Biochemist: The target is a KTSC domain-containing protein from an unclassified Mesorhizobium: MPSTSIRKMEYDLDRRTLSVWFVASGKRYEFEGVPPETFAAFRAAFAKGRYFNDHIRNNFRYRLVASDSDPG

The starting design is a 74-residue minibinder: SLMTKEEAFAKFSSALDRFKAGGETRSAFKTFVSDVINLFREIDRNGDVSAADLLDLEGMFFDVWDDFYEKNPQ

Predicted complex (target, then binder):
Amino acid sequence: MPSTSIRKMEYDLDRRTLSVWFVASGKRYEFEGVPPETFAAFRAAFAKGRYFNDHIRNNFRYRLVASDSDPG
Amino acid sequence: SLMTKEEAFAKFSSALDRFKAGGETRSAFKTFVSDVINLFREIDRNGDVSAADLLDLEGMFFDVWDDFYEKNPQ
Repeated sequence: MPSTSIRKMEYDLDRRTLSVWFVASGKRYEFEGVPPETFAAFRAAFAKGRYFNDHIRNNFRYRLVASDSDPG
Repeated sequence: SLMTKEEAFAKFSSALDRFKAGGETRSAFKTFVSDVINLFREIDRNGDVSAADLLDLEGMFFDVWDDFYEKNPQ
């Protein structure tokens, strides 16, 4: 049962940058230095919000991407 | 005046309290989700809330979301 609270995730392997688009806020955050195995585990997680809280939110530098949203 | 982070967190807590008081039903959950979406829109229009505090609110929302669907699989 996928979480609808995360609209989209996108990973740039070369930059090791993970983007997450949140349904509720409509915001996109970029997380830096995310290993590819962490992205794979996040994508595969059943409870994506819980995975995010446990393994992403407080473990990587991040920034809020202002005003830019991917309609996808 | 701008919504402070204290006001934002208090509004989230109030929405959560109402959800729990409503018996944590699917109907109450739909209202909770709507309340949180409206809170985020209010923060966007009128908030003095850092990116970190907004992310914390998002994380708190995820905890409630995942807990609800764990107890109420579809």

Every structure and outcome here reflects what a prediction model makes of the interface, and none is a laboratory measurement.

What does G59D, in the binder's third helix, do?

Structural biologist: The modelled interaction gets much weaker. The binder's G59 makes a backbone hydrogen bond to target N53, which aspartate trades for a salt bridge with target R57. Binder L55, D63 and D66 also lose contacts with target F31, N53 and R50, respectively. Glycine probably lets the helix sit closer than aspartate allows. The starting design remains the parent, the one we build on.

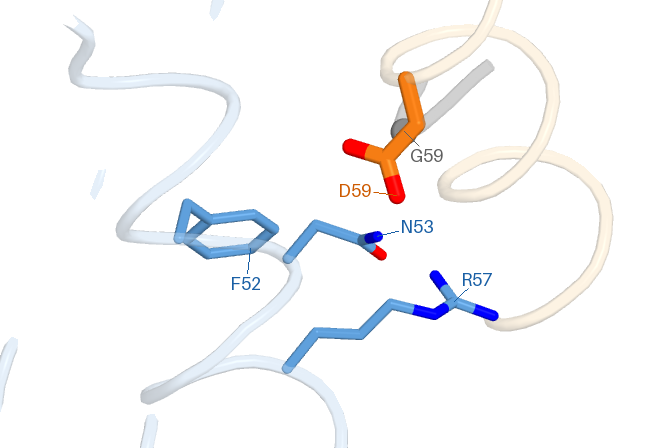
G59D beside target F52, N53 and R57, with the old side chain gray, the new one orange and target residues blue. Only one of the repeated predictions is pictured each time, with dashes for its possible hydrogen bonds; some don't hold up in repeat predictions, and the text doesn't count them.

Biochemist: How about L55E, E58L and D63N together, on the same helix?

Structural biologist: That mutant ranks far worse. In the parent, L55 nestles among target F22, Y29, F31, F52, R57 and Y62, while E58 and D63 hydrogen-bond to target S25 and N53. The mutant cannot be placed reliably, so its contacts are unknown. Burying a charge in a largely aromatic pocket is a plausible cost, though any of the edits could contribute.

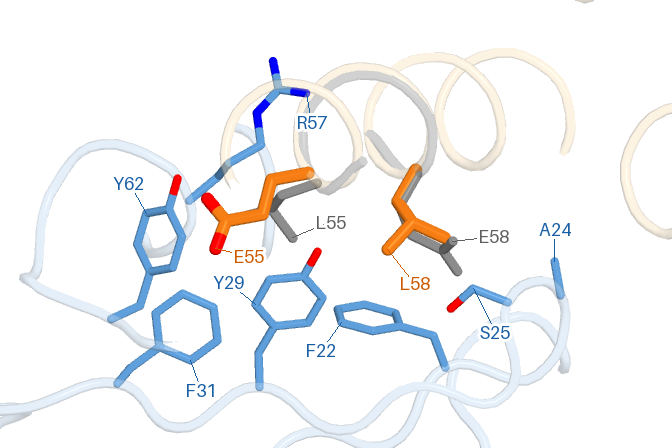
L55E and E58L overlaid on the parent's pose, near target F22, S25, Y29 and Y62.

Biochemist: And D63Y alone?

Structural biologist: It underperforms in silico. The binder's aspartate hydrogen-bonds to target N53, whereas tyrosine rests against that residue and bonds to target D54. Those contacts don't make it obvious why the exchange is unfavorable.

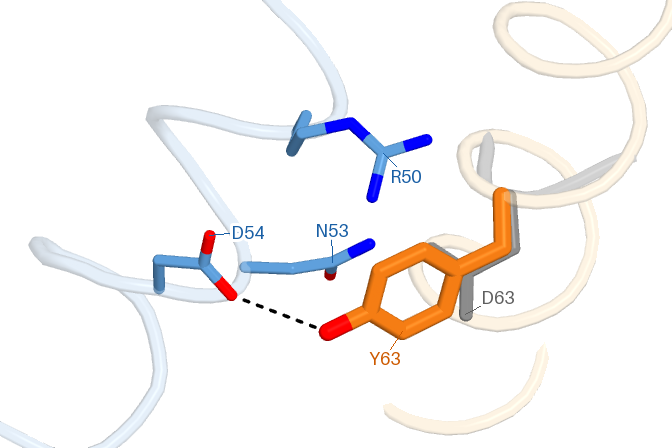
D63Y with target R50, N53 and D54.

Biochemist: What happens with F40V in the second helix, plus W65Q and D66F in the third?

Structural biologist: The combination is predicted to be damaging. Valine keeps the phenylalanine's contacts with target A24 and S25, but glutamine only grazes target T4 and S5, where tryptophan packs. Binder F66 lies against target A47 and R50 and cannot make the aspartate's hydrogen bond to the R50 backbone. Either the lost packing or the lost bond could matter.

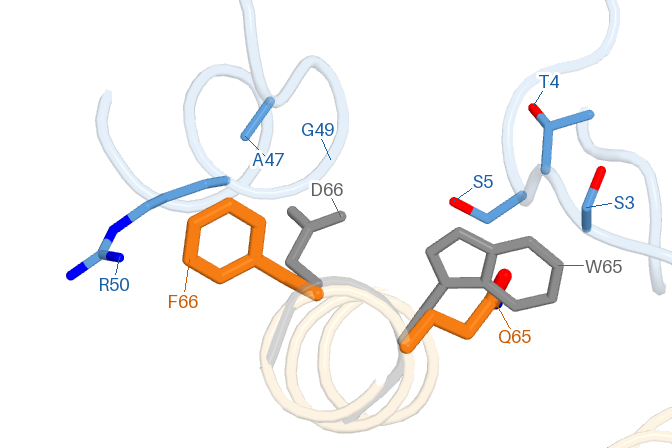
W65Q and D66F near target T4, S5, A47 and R50.

Biochemist: E58D keeps the charge and removes a methylene. How does it fare?

Structural biologist: It outperforms the parent in silico and takes its place. Both acids pack against target F22 and hydrogen-bond to target S25, so the contacts alone don't explain the gain. Perhaps the shorter side chain gives up less flexibility to hold the same bond.

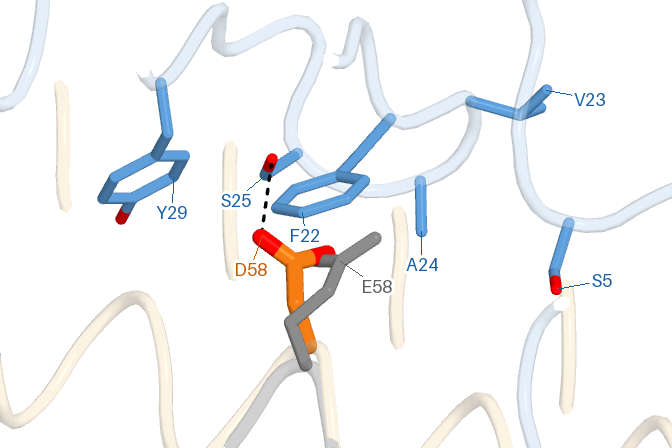
E58D beside target F22, A24 and S25.

Biochemist: On that background, what about F40L, L55V and F62H?

Structural biologist: By the model, this mutant is much less likely to bind. Binder L40 still meets target A24 and S25, but V55 loses the leucine's packing with target F22 and F31, and the backbone bonds from binder positions 51 and 55 to target Y29 disappear. Binder H62 gains a hydrogen bond to target S5 while losing target I6. I suspect poorer hydrophobic filling, without being able to single out an edit.

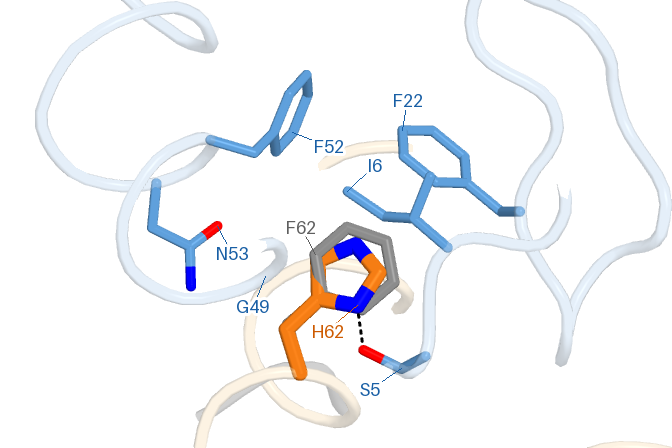
F62H among target S5, I6, F22, G49 and F52.

Biochemist: What comes of K30E in the second helix, with L54A and F62L in the third?

Structural biologist: The modelled interaction gets much stronger, and all three edits join E58D in the new parent. Binder E30 packs against target M1, whereas the lysine has no stable partner. Nearby, binder F29 and V33 also pick up target M1, and V33 reaches target P2. Binder A54 settles against target K27, which the larger leucine only brushes.

Binder L62 meets the same target residues as the phenylalanine: S5, I6, F22, G49 and F52. Binder L55 gives up its contact with target R57. The smaller side chains may let the helices seat differently and engage the target's N-terminus, but the credit belongs to the set.

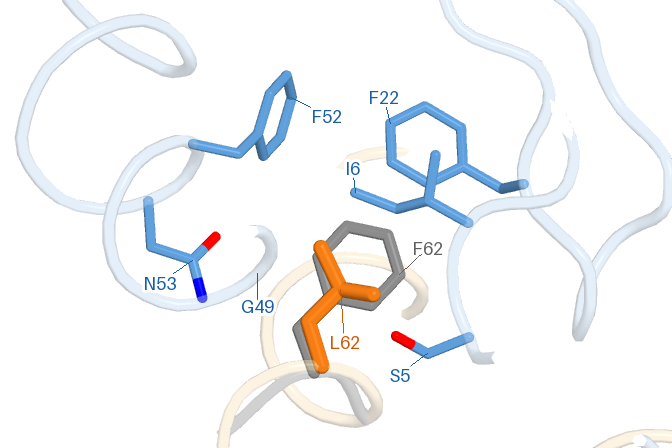
F62L among target S5, I6, F22, G49 and F52.

Biochemist: What about D67Y, toward the end of the third helix?

Structural biologist: It is predicted to be tolerated, with no gain, so the parent stays. The binder's aspartate forms a salt bridge with target R50, and tyrosine finds no lasting contact. That bridge seems dispensable, perhaps because binder D66 and E70 also engage the same arginine.

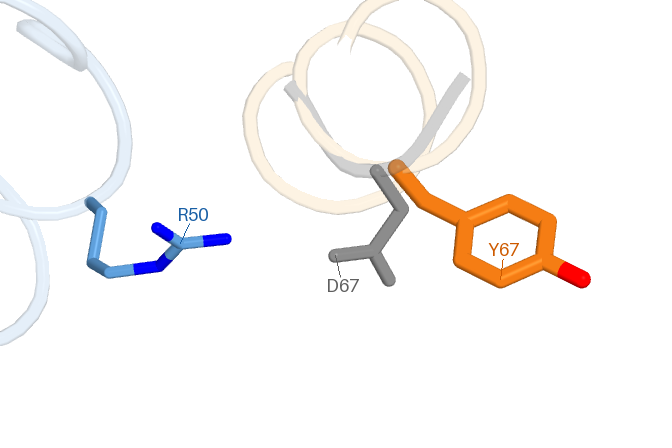
D67Y and target R50.

Biochemist: And I37L and F40L, together with the reversal D58E?

Structural biologist: These rank far worse. Binder L37 keeps target A24 but loses target P2, and L40 retains target A24 and S25. Binder E58 still bonds to target S25, but lacks the aspartate's additional bond to its backbone. Binder F29, E30 and V33 all let go of target M1. The result fits the earlier preference for aspartate, although the loosened N-terminal packing may matter as well.

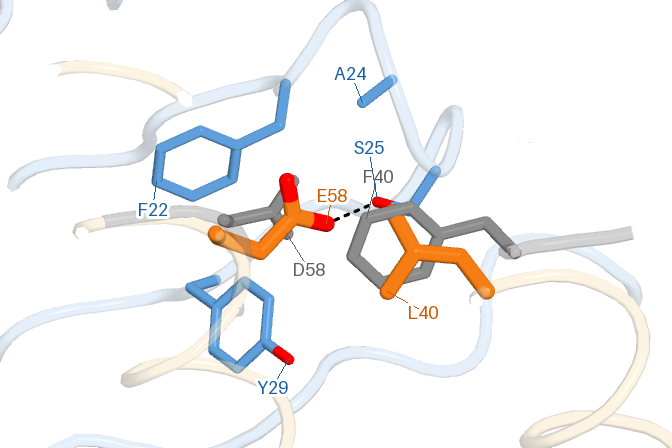
D58E and F40L near target F22, A24, S25 and Y29.

Biochemist: How does A54M compare with the parent?

Structural biologist: It ranks about the same and isn't kept. Alanine sits against target K27, while methionine just skims target Y29 and L64. The extra length appears to find nothing useful to fill.

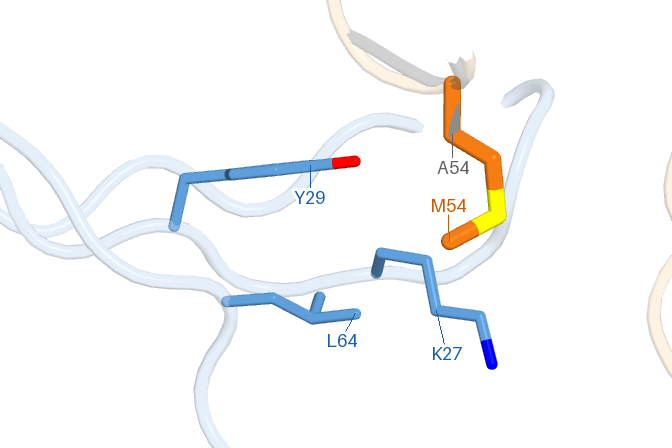
A54M with target K27, Y29 and L64.

Biochemist: What do E30H, F40L and L55V do together?

Structural biologist: They are predicted to be very damaging. Binder H30 has no consistent contact, and F29 and V33 come off the target's N-terminus. Binder L40 keeps its position's usual partners. Binder V55 touches target R57 but again misses F22 and F31, suggesting that valine is too short for the pocket. Both mutants with L55V also carry F40L, however, so their effects can't be separated.

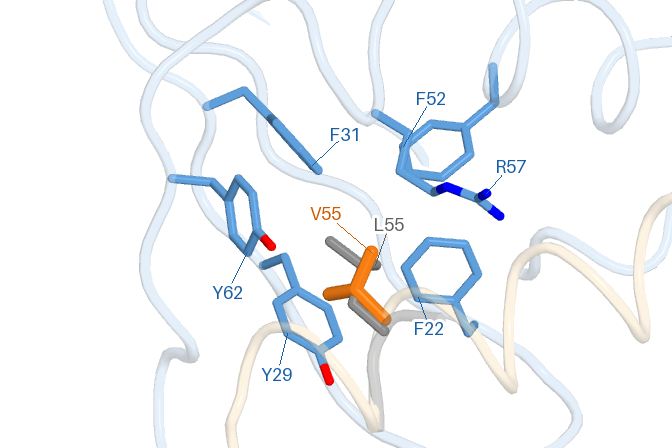
L55V among target F22, Y29, F31, F52, R57 and Y62.

Biochemist: And the combination of I37S, L62S and W65F?

Structural biologist: The modelled interaction weakens. Binder S37 loses target P2 and hardly reaches A24. Binder S62 hydrogen-bonds to target S5 and keeps G49, but gives up target I6, F22 and F52. Binder F65 covers only target T4 and S5, where tryptophan spans M1 through S5. Each edit removes packing surface, and the new polar bond apparently doesn't compensate.

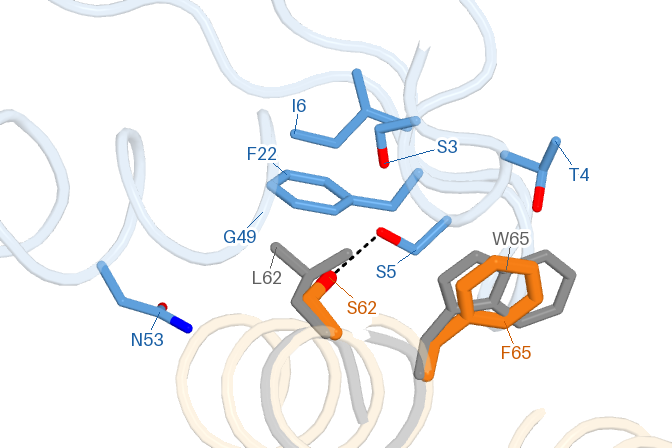
L62S and W65F near target T4, S5, I6, F22 and G49.

Biochemist: What does D63Y do in the current parent?

Structural biologist: This time it performs about equally in silico, and aspartate stays. Tyrosine again swaps the hydrogen bond to target N53 for one to D54, and now leans on target R50 as well as N53. That added packing might offset the earlier cost, a reminder that an edit's effect can depend on its background.

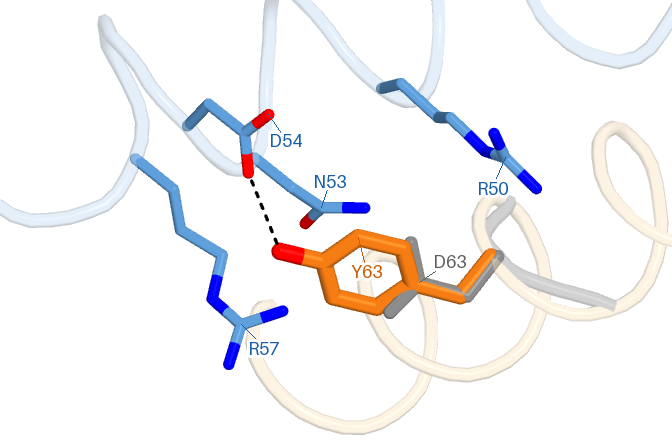
D63Y with target R50, N53, D54 and R57.

Biochemist: F40E replaces a ring with an acid. What is the outcome?

Structural biologist: The mutant is about as likely to bind, by the model, and isn't carried forward. Glutamate lies against target A24 and S25 just as phenylalanine does. Its methylenes may supply all the contact this target loop needs from that position.

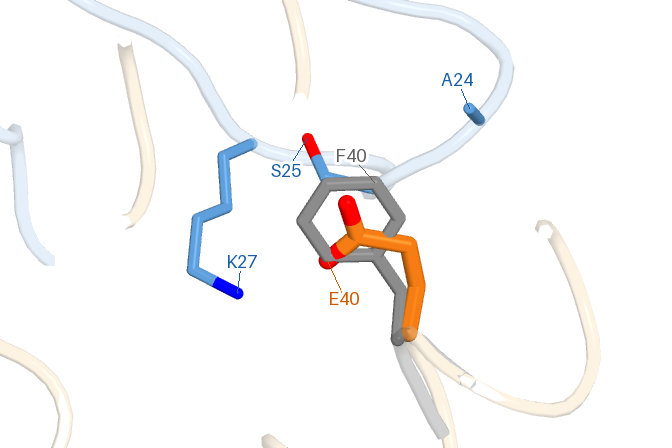
F40E beside target A24, S25 and K27.

Biochemist: How about V36Q in the second helix, with L55R and D66K?

Structural biologist: That mutant underperforms badly in silico. It has no dependable placement on the target, so only the parent's contacts can guide us. There, V36 scarcely meets target A24, L55 fills the aromatic pocket, and D66 bonds to the backbone of target G49 and R50. Arginine would bring charge into the pocket, while lysine cannot accept backbone hydrogen bonds and might repel target R50. Either could contribute.

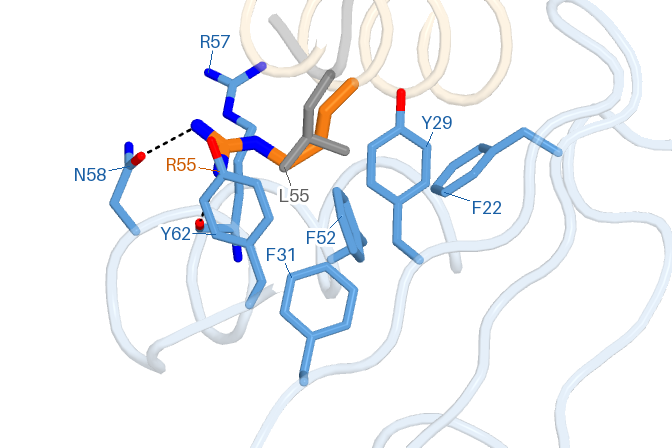
L55R with target F22, Y29, F31, F52, R57 and Y62.

Biochemist: What about E30L, with A51M and E70N at opposite ends of the third helix?

Structural biologist: It ranks worse. Binder M51 packs along target Y29, Y62, R63 and L64, but lacks the alanine's backbone bond to Y29. Binder L30 loses target M1, and N70 loses the salt bridge with target R50. Binder V33 and A54 shed their packing too. The methionine's wider reach seems not to make up for these scattered losses.

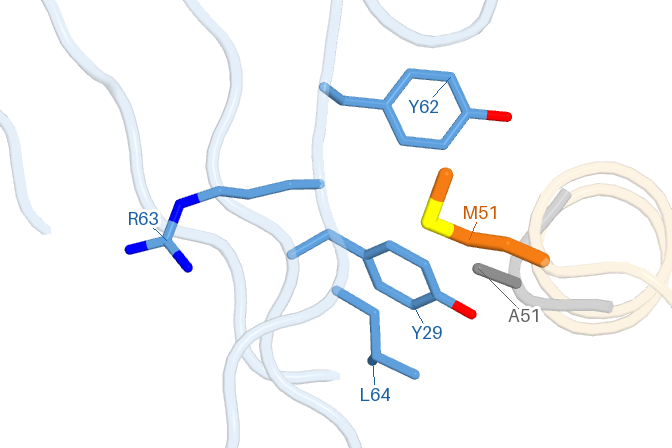
A51M near target Y29, Y62, R63 and L64.

Biochemist: And M60W, in the middle of that helix?

Structural biologist: The modelled interaction is essentially unchanged, so methionine stays. Either side chain makes only glancing contact with target R57, and the added bulk probably points away from the interface. Binder F61 loses target S5 and binder D67 loses its salt bridge, without evident cost.

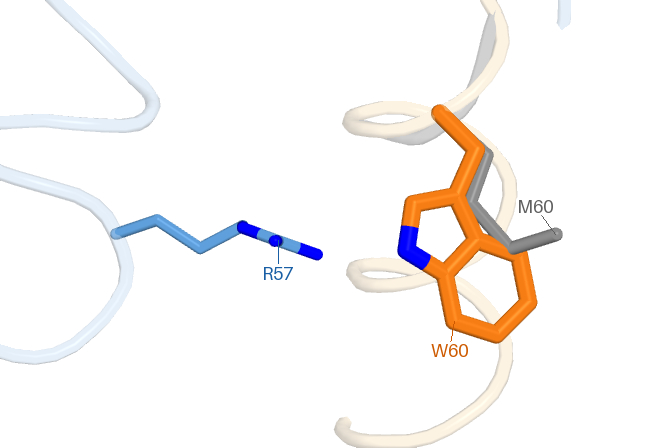
M60W and target R57.

Biochemist: What does A52S do, near the start of the same helix?

Structural biologist: It is predicted to be tolerated, but offers no advantage and isn't adopted. Alanine and serine both sit at the fringe of target Y62, and the hydroxyl gains no bond to the target.

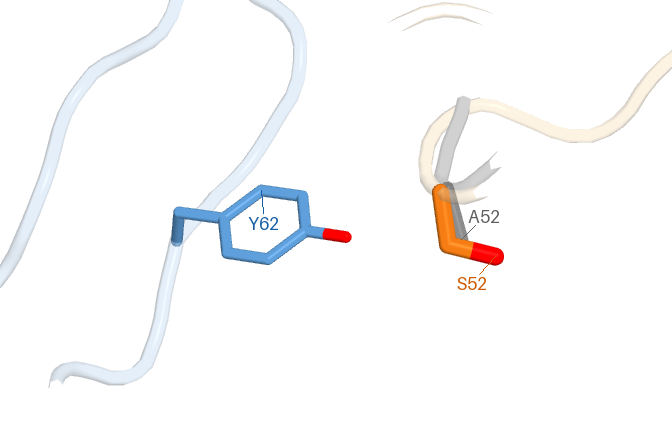
A52S and target Y62.

Biochemist: Which design comes out best overall?

Structural biologist: The parent carrying K30E, L54A, E58D and F62L, which ranks far better than the start and has a confidently predicted interface: SLMTKEEAFAKFSSALDRFKAGGETRSAFETFVSDVINLFREIDRNGDVSAADALDLDGMFLDVWDDFYEKNPQ

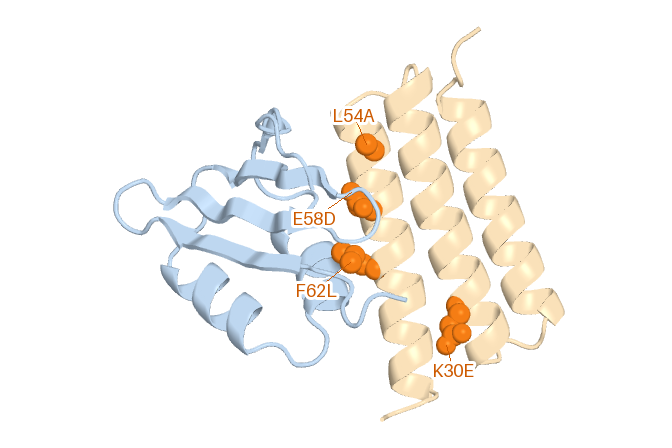
The whole final complex, with the target pale blue, the binder pale orange and side chains that differ from the start as orange spheres.

Biochemist: So what does this target want from a binder?

Structural biologist: The predictions favor a closely seated helix with leucine at binder position 55, in the pocket of target F22, Y29, F31, F52 and Y62, and a hydrophobic residue at 62, leucine in the best design, against target I6, F22 and F52. Single edits support aspartate over glutamate at binder 58, facing target S25, and glycine over aspartate at binder 59.

On evidence from combined edits, they also favor covering the target's N-terminus with binder F29, E30, V33, I37 and the broad ring of W65. The same goes for a small residue at binder 51, bonded through its backbone to target Y29, and acids at binder 66 and 70 beside target R50. Binder positions 40, 52, 54, 60 and 67 each tolerate the single edit tried, while 63 depends on background.

The predictions argue against charging or shortening binder L55, putting polar residues at 62, crowding G59, shrinking W65, or giving up backbone hydrogen bonds for extra bulk.